The binder covers a surface of a FaeA/PapI family transcriptional regulator from Enterobacteriaceae that consists of one face of a helix, bordered by loops and by stretches near both ends of the chain. It is a nanobody (VHH), and its residues, like the target's, are numbered sequentially along the chain. All structures and outcomes described here are computed, and none rests on a binding measurement.

Target sequence: MNTSSLLPWPQPAHSYNSEQTRLNHKMMTILNVIVNADKDGVTTRHVSDQCDMSIYSARNWLMKLEEEGHIHHETVGTRKTLWFLNRD

Starting nanobody: EVQLVESGGGVVQPGGSLRLSCVASRIIVSMTIMAWYRQTPGNQRDWLATIALDANTNYADSVKGRFTVSRDNAKNTVYLQMNSLRPEDTALYYCRDLVNKYWGQGTLVTVSS

Backbone model:
């Protein structure tokens, strides 16, 4: 790689990355919220509030992200669910 | 195919500084979540730093205040600035695309007097 000036860059994730799993916009937004929480994790409610979606929708997307290996959850106390980034 | 190519490793004295680069091809570093890891022989890769889509950064406690991750979108490159280096920072350093689960091949940093 002699230079890193690869311009202009395409906009949507669908156009260039055919060899890799692509997350839709909602999943990427949720993942970014989780990344920014660092080691504290986030509740499903926090995701729904930050991503402007219903709790039901947020939980469904979070379960999909976990199924695909991007995040995991832990139950804390009496059924409080926290979501964390998978770093391994 | 996607490639992440690290460079900038080398031998440095304790207290010294190094800047690592990770040049990406076939992915856009600003449209994914990029991270730095390191690995010593016989151990798992340890997470060091993450740069999020919005350029917000997070660090492992062991490097906080000494290491800085950044990116240059025009060059499609992620950097790790390492200051106040210690012998325990000796390792292979990897960049990673956390979303698409790609690894670079690593660059060796040796901190030795």
């Amino acid at each position: 790689m002699n230079t890193s000036s690869l311009l202009p860059w395409p906009q949507p994730a669908h156009s260039y990355n055919s060899e890799q799993t692509r997350l839709n916009h909602k999943m990427m937004t949720i993942l970014n919220v989780i990344v920014n929480a660092d080691k504290d994790g986030v509740t499903t409610r926090h995701v729904s509030d930050q991503c402007d979606m219903s709790i039901y929708s947020a939980r469904n997307w979070l379960m999909k992200l976990e199924e695909e290996g991007h995040i995991h959850h832990e139950t804390v106390g009496t059924r409080k669910t926290l979501w964390f980034l998978n770093r391994d | 195919e996607v490639q992440l190519v690290e460079s900038g490793g080398g031998v440095v004295q304790p207290g010294g500084s190094l800047r690592l680069s990770c040049v990406a091809s076939r992915i856009i570093v600003s449209m994914t979540i990029m991270a730095w890891y390191r690995q010593t022989p016989g151990n798992q890769r340890d997470w060091l730093a993450t740069i999020a889509l919005d350029a917000n950064t997070n660090y492992a406690d062991s490097v906080k205040g000494r290491f800085t991750v950044s990116r240059d979108n025009a060059k499609n490159t992620v950097y790790l600035q390492m200051n106040s280096l210690r012998p325990e920072d000796t390792a292979l350093y990897y960049c990673r695309d956390l979303v698409n689960k790609y690894w670079g091949q690593g660059t060796l940093v040796t901190v030795s007097s």

In the starting model, binder I33 and L53 lie against the target helix at M28, L31, N32 and V35, while binder D54 and N56 hydrogen-bond to target N36. The framework also takes part: binder Y37 and W47 meet target R87, and binder D61 forms a salt bridge with target K39.

Each design is made from, and compared with, the best one so far, called the reference. Edited positions always belong to the binder.

## Design 1: I28N

This edit puts a polar amide in place of a CDR1 isoleucine that has no lasting contact with the target. Predicted binding is essentially unchanged, and the reference stays. The asparagine finds no steady partner either, which probably explains why the position accepts such different chemistry.

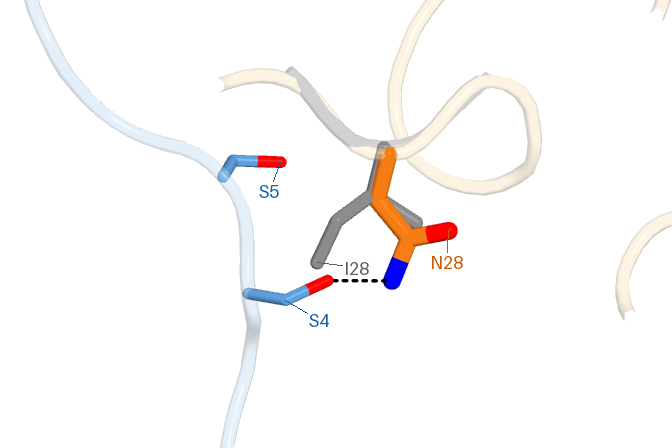
I28N near target S4 and S5, with the old binder laid onto the new pose; old side chains are gray, new ones orange and target residues blue. These views use one predicted model apiece and draw its polar contacts as dashes; some don't hold up in repeat predictions, and the text doesn't count them.

## Design 2: D54H and N56H

Histidines replace the two CDR2 residues that hydrogen-bond to target N36. The pair is predicted to impair binding and is not kept. The pose shifts, with H56 preserving both the hydrogen bond and the close fit to N36 while H54 loses steady contact. The missing aspartate bond is a plausible cause, although the edits are not tested separately.

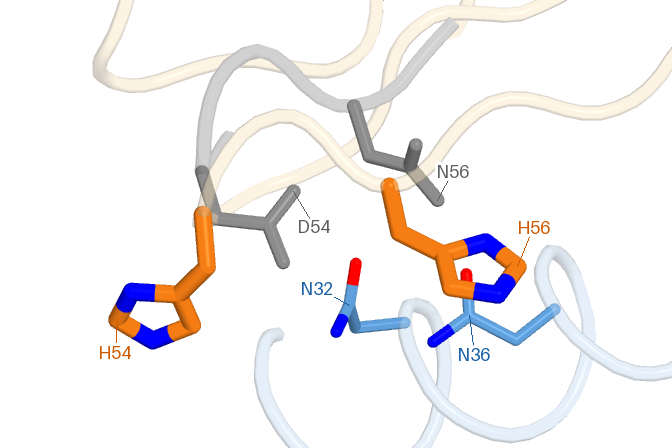
D54H and N56H with target N32 and N36.

## Design 3: M31L, A52N and V99I

Binder M31 rests against target Q11 and P12, A52 grazes target N32, V35 and N36, and V99 meets target L23 and M28. With all three replaced, predicted affinity falls sharply, and the edits are dropped. The model no longer places the binder reliably, so new contacts cannot be read. Asparagine may crowd the helix where alanine fits, but any of the edits could be responsible.

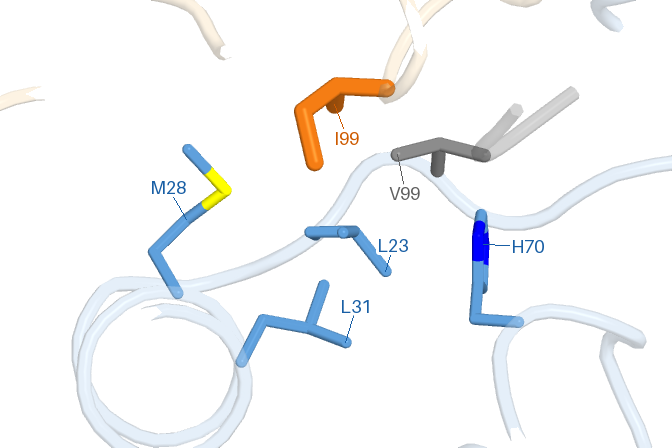
V99I with target L23, M28, L31 and H70.

## Design 4: I27N and A52D

I27 in CDR1 only brushes target Y16, and A52 sits at the edge of contact with the target helix. The combination is strongly disfavored by the calculation, which finds no dependable pose. Aspartate at 52 could be costly because it brings bulk and charge to a spot that may be shielded from water, though I27N might also contribute. The reference is retained.

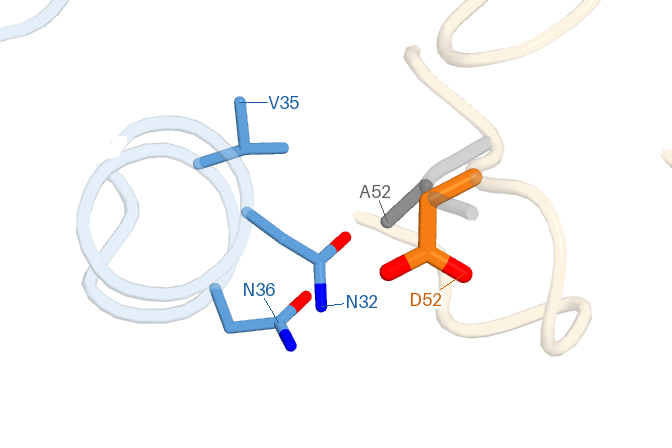
A52D, laid onto the reference pose, with target N32, V35 and N36.

## Design 5: R26S

A small serine replaces a CDR1 arginine that makes only glancing contact with target Y16. Predicted affinity stays about level, and the edit is not adopted. The pose moves, and S26 has no steady target contact. The arginine appears to add little to this particular interface.

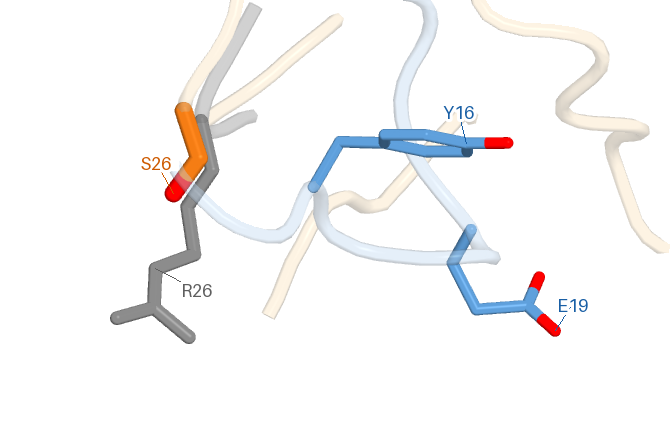
R26S with target Y16 and E19.

## Design 6: I27D, I28L and N58K

Binder I27 lightly contacts target Y16, and I28 has no regular partner. N58 in CDR2 hydrogen-bonds to the backbone of target V35 and lies against target D38. Predicted binding is greatly reduced, so none of the edits is carried forward. Lysine might be expected to pair with D38, but the complex is too uncertain to show this or to single out a harmful edit.

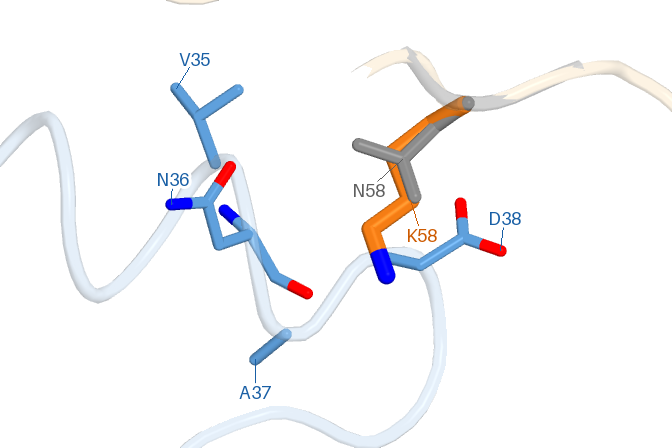
N58K, laid onto the reference pose, with target V35, N36, A37 and D38.

## Design 7: N56D

Binder N56 fits against target N36 and hydrogen-bonds to it, and aspartate has nearly the same shape. The modelled interaction gets much weaker, with no trustworthy pose, and the edit is discarded. Aspartate cannot donate a side-chain hydrogen bond, and it adds negative charge near binder D54. Either could explain why asparagine and histidine hold N36 in the models while aspartate fares so poorly.

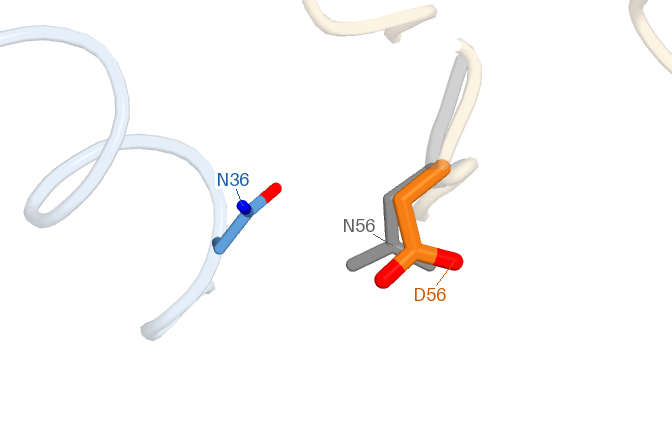
N56D, laid onto the reference pose, with target N36.

## Design 8: M31I and L53H

M31 contacts target Q11 and P12. L53 leans on target M28 and N32, and its backbone hydrogen-bonds to N32. Together the edits are predicted to impair binding severely, and they are set aside. No reliable arrangement emerges. A branched residue at 31 may fit less readily than flexible methionine, or histidine may be too polar for the place leucine fills.

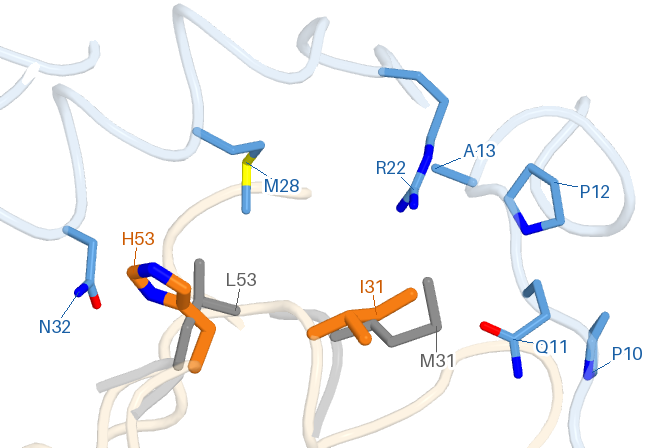
M31I and L53H, laid onto the reference pose, with target residues including Q11, P12, M28 and N32.

## Design 9: T57S

This edit removes a methyl group from a CDR2 residue with no steady target contact. Predicted affinity rises, and the design becomes the reference. S57 has no steady contact either, but the pose shifts and binder Y102 comes to rest against target N17. Local contacts do not explain the gain, which may arise indirectly from how the loop sits.

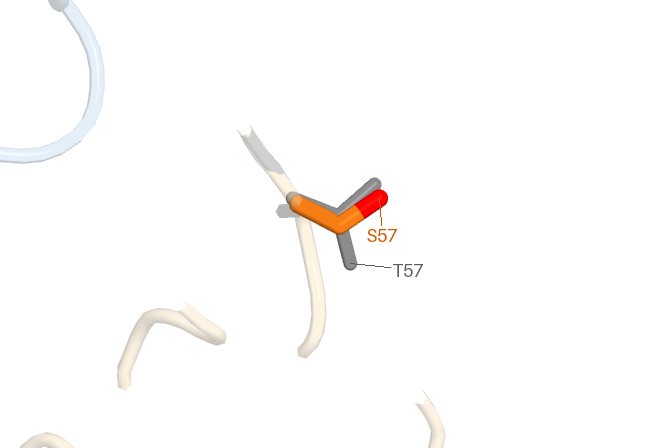
T57S, with the old binder laid onto the new pose and no target residue close enough to draw.

## Design 10: I33F and K101R

I33 in CDR1 lies against target L31 and V35, while K101 in CDR3 now only skims target Q20, E68, G69 and H70. The two edits are favored by the calculation and join T57S in the new reference.

F33 retains the isoleucine's partners and also reaches target M28 and N32, and R101 hydrogen-bonds to the backbone of target E68. The pose shifts, separating binder Y102 from target N17. A broad nonpolar ring seems well suited to this largely hydrophobic helix face, although the arginine may share the credit.

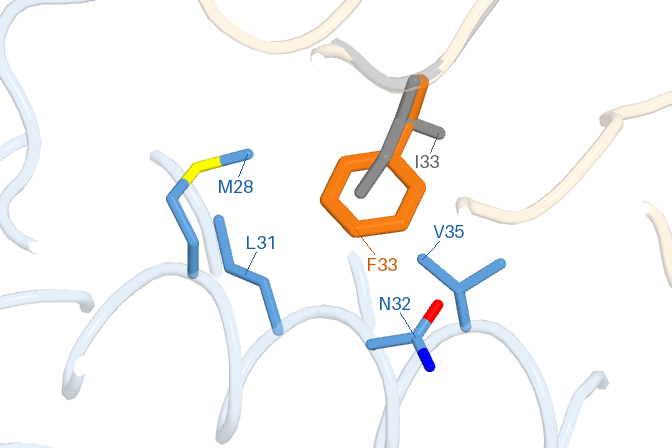
I33F with target M28, L31, N32 and V35, the old binder laid onto the new pose.

## Design 11: M31L and N58Y

In the current reference, M31 makes slight contact with target Q20 and M28. N58 still bonds to the backbone of target V35 and touches target D38. Predicted binding is reduced by a wide margin, and the reference stands. The pose is too doubtful to interpret. Methionine 31 is also replaced in designs 3 and 8, which casts suspicion on M31L without isolating it.

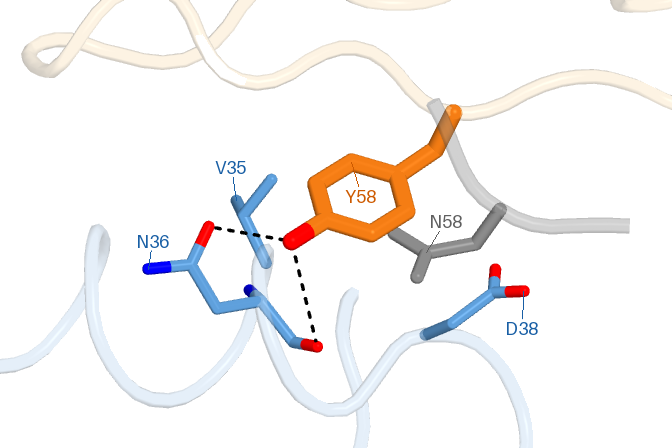
N58Y with target V35, N36 and D38.

## Design 12: N58Y, V99I and N100W

N58 contacts target V35 and D38 as before. In CDR3, V99 sits against target L23 and M28, and N100 touches target Q20 and hydrogen-bonds to its backbone. The modelled interaction gets stronger, and all three edits enter the reference.

Y58 lies along target V35, N36 and D38, hydrogen-bonding to both the backbone and side chain of N36. I99 now meets target H70. W100 nestles among target W9, Q11, P12, S15 and L23 and hydrogen-bonds to S15. As the pose shifts, binder V2 and I27 reach target P12, the backbone of binder M31 bonds to target W9, and binder R101 gives up its bond to target E68.

Both new aromatic side chains combine a wide surface with a hydrogen-bonding group, which plausibly suits these mixed polar and nonpolar patches. No single edit can be credited. N58Y and V99I both appear earlier alongside M31L, so those losses evidently do not rule them out.

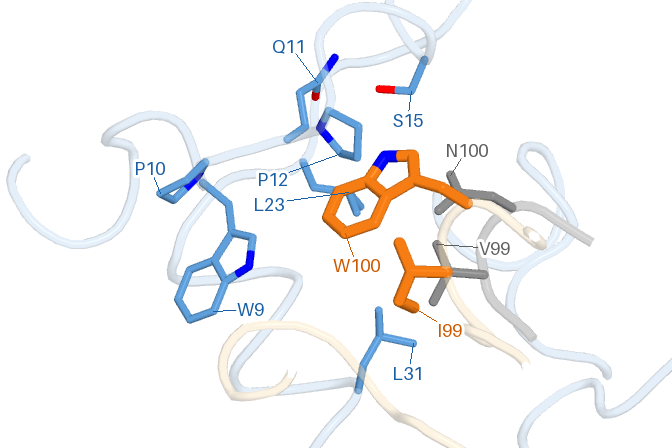
V99I and N100W with target W9, P10, Q11, P12, S15, L23 and L31.

## Design 13: D54Y and Y102L

Binder D54 now hydrogen-bonds to target N32 and N36, and Y102 rests on target P12. Predicted affinity falls steeply, and both edits are dropped. The binder's position becomes uncertain. Tyrosine may be too long to reproduce the aspartate's bonds, while leucine lacks the flat ring that often fits well against proline.

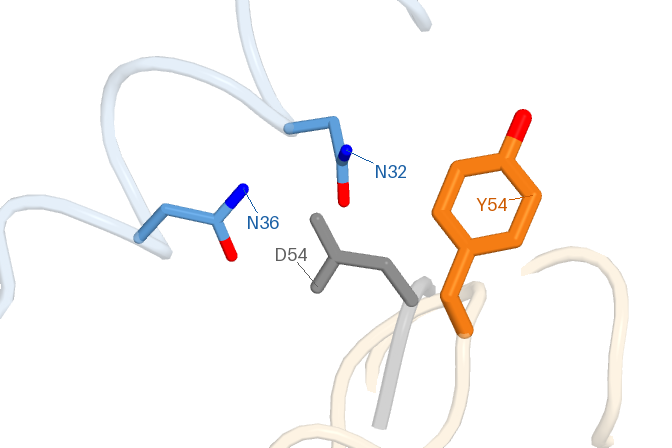
D54Y with target N32 and N36.

## Design 14: R26I

R26, at the margin of contact with target P12, becomes a branched, nonpolar isoleucine. The edit is heavily disfavored by the calculation and is not retained. No credible pose remains, a result the arginine's slight contact does not explain. Serine is tolerated here in design 5, so the cause could be isoleucine's effect on the loop or the changed reference.

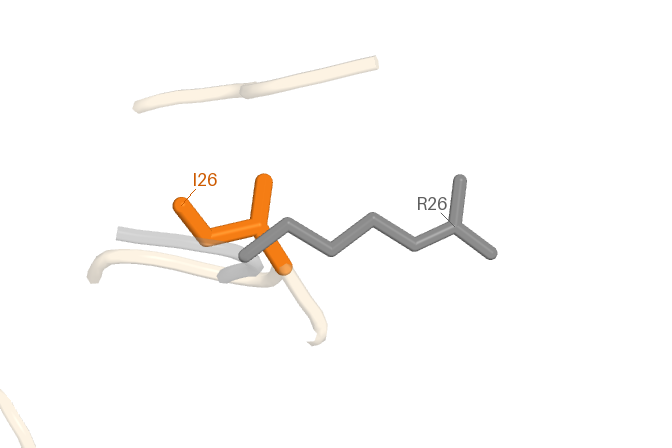
R26I, laid onto the reference pose, with no target residue close enough to draw.

## Design 15: N56R

A long, positive arginine replaces the asparagine that hydrogen-bonds to target N36. This is predicted to impair binding greatly, and the reference is kept. R56 makes no steady contact, and binder I27, M31 and F33 lose their packing against target P12, W9 and M28, respectively. Taken with N56D and N56H, this suggests that a compact, uncharged hydrogen-bonding residue at 56 helps seat the wider interface.

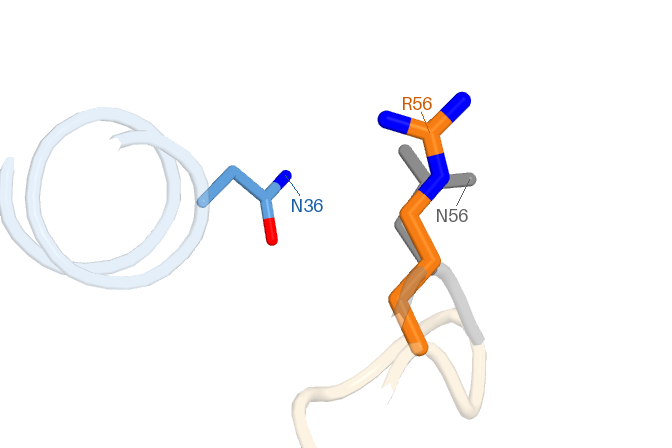
N56R with target N36.

## Design 16: M31V and F33Y

M31 lies against target W9 and P10, with a backbone hydrogen bond to W9, and F33 spans target M28, L31, N32 and V35. The modelled interaction becomes far weaker, so neither edit is kept. With the pose unresolved, the reasons are conjectural: valine may be too short, or tyrosine's hydroxyl may be buried without a partner.

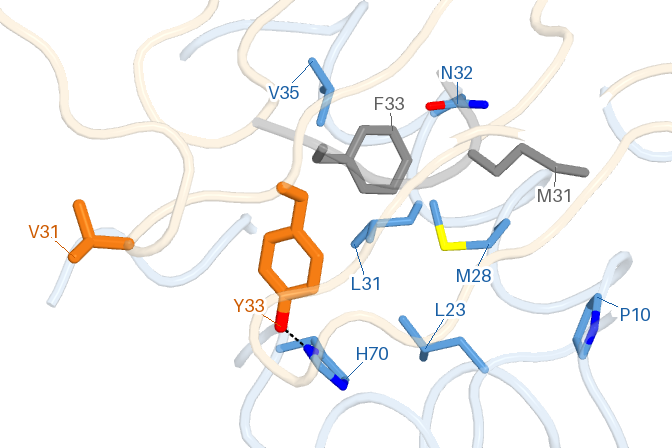
M31V and F33Y with target residues including P10, M28, L31, N32 and V35.

## Design 17: A52M, I99M and R101Y

A52 just reaches target N32, V35 and N36, I99 contacts target H70, and R101 hydrogen-bonds to the backbone of target G69. A large fall in predicted affinity follows, leaving the reference in place. The complex is not modelled with confidence. Crowding at 52 would fit the earlier substitutions there, but the CDR3 edits could matter as much.

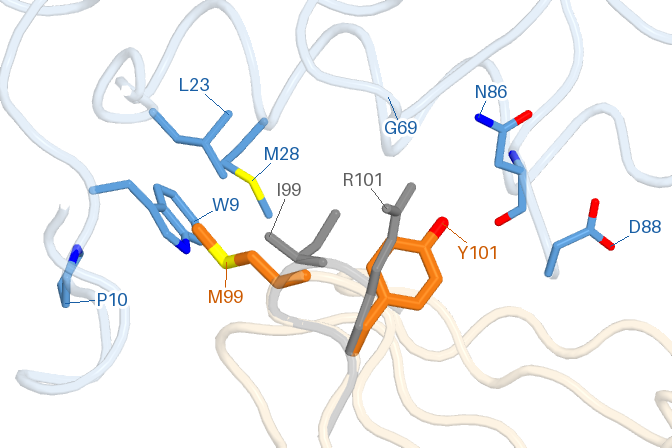
I99M and R101Y, laid onto the reference pose, with target residues including L23, M28 and G69.

## Design 18: F33S and W100V

These edits shrink F33, which covers the target helix, and W100, which sits among target W9, Q11, P12, S15 and L23. Predicted binding is drastically reduced, and the design is discarded. No convincing pose is found. Serine and valine probably leave much of these surfaces uncovered, and valine cannot supply the side-chain hydrogen bond to S15.

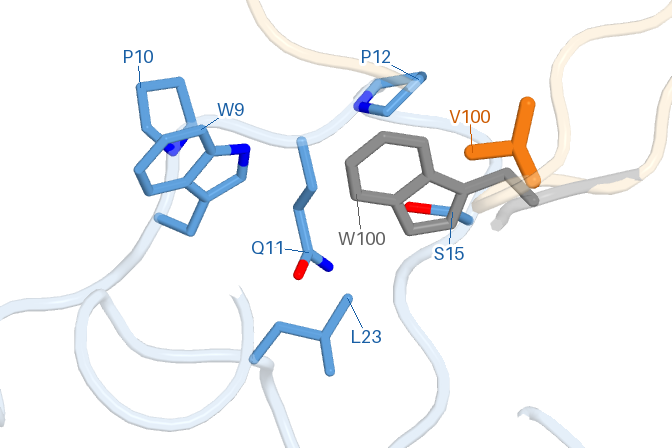
W100V, laid onto the reference pose, with target W9, P10, Q11, P12, S15 and L23.

## Design 19: A52N and D54R

A52 lies just within reach of target N32, V35 and N36, and D54 hydrogen-bonds to both asparagines. The calculation strongly disfavors the pair and cannot place the binder securely, so the reference holds. Both side chains grow and one reverses its charge, which could disrupt the close fit of CDR2 to the helix.

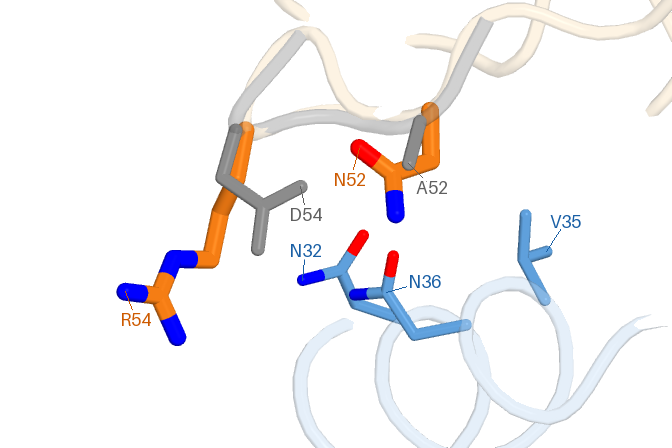
A52N and D54R, laid onto the reference pose, with target N32, V35 and N36.

## What the target asks of a binder

Design 12 is the best overall, carrying I33F, T57S, N58Y, V99I, N100W and K101R. Its predicted binding is greatly improved over the start, and its interface is modelled with confidence.

Final nanobody: EVQLVESGGGVVQPGGSLRLSCVASRIIVSMTFMAWYRQTPGNQRDWLATIALDANSYYADSVKGRFTVSRDNAKNTVYLQMNSLRPEDTALYYCRDLIWRYWGQGTLVTVSS

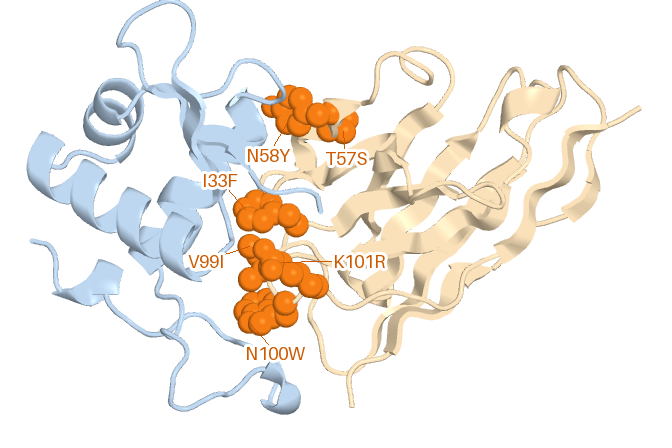
The final complex, with the target pale blue, the binder pale orange and side chains that differ from the start as orange spheres.

On the target helix, the predictions favor a nonpolar ring at binder 33, covering M28, L31, N32 and V35, with binder L53 alongside. Target N32 and N36 are served by short hydrogen-bonding residues, binder D54 and N56, joined at N36 by binder Y58. Near the target's N terminus, the favored design places a large aromatic at binder 100 and methionine at 31, while binder V2, I27 and Y102 gather around target P12.

At the edges, binder I99 and R101 meet target H70 and G69, binder Y37, W47 and R96 hold target R87 and D88, and binder D61 pairs with target K39. The framework contacts and R96 are never varied. Serine at binder 57 is favored despite making no steady contact.

The clearest things to avoid, according to the predictions, are aspartate or arginine at binder 56 and isoleucine at 26, each tested alone. Evidence from combined edits also argues, less firmly, against enlarging binder A52, replacing M31 or D54, and shrinking F33 and W100.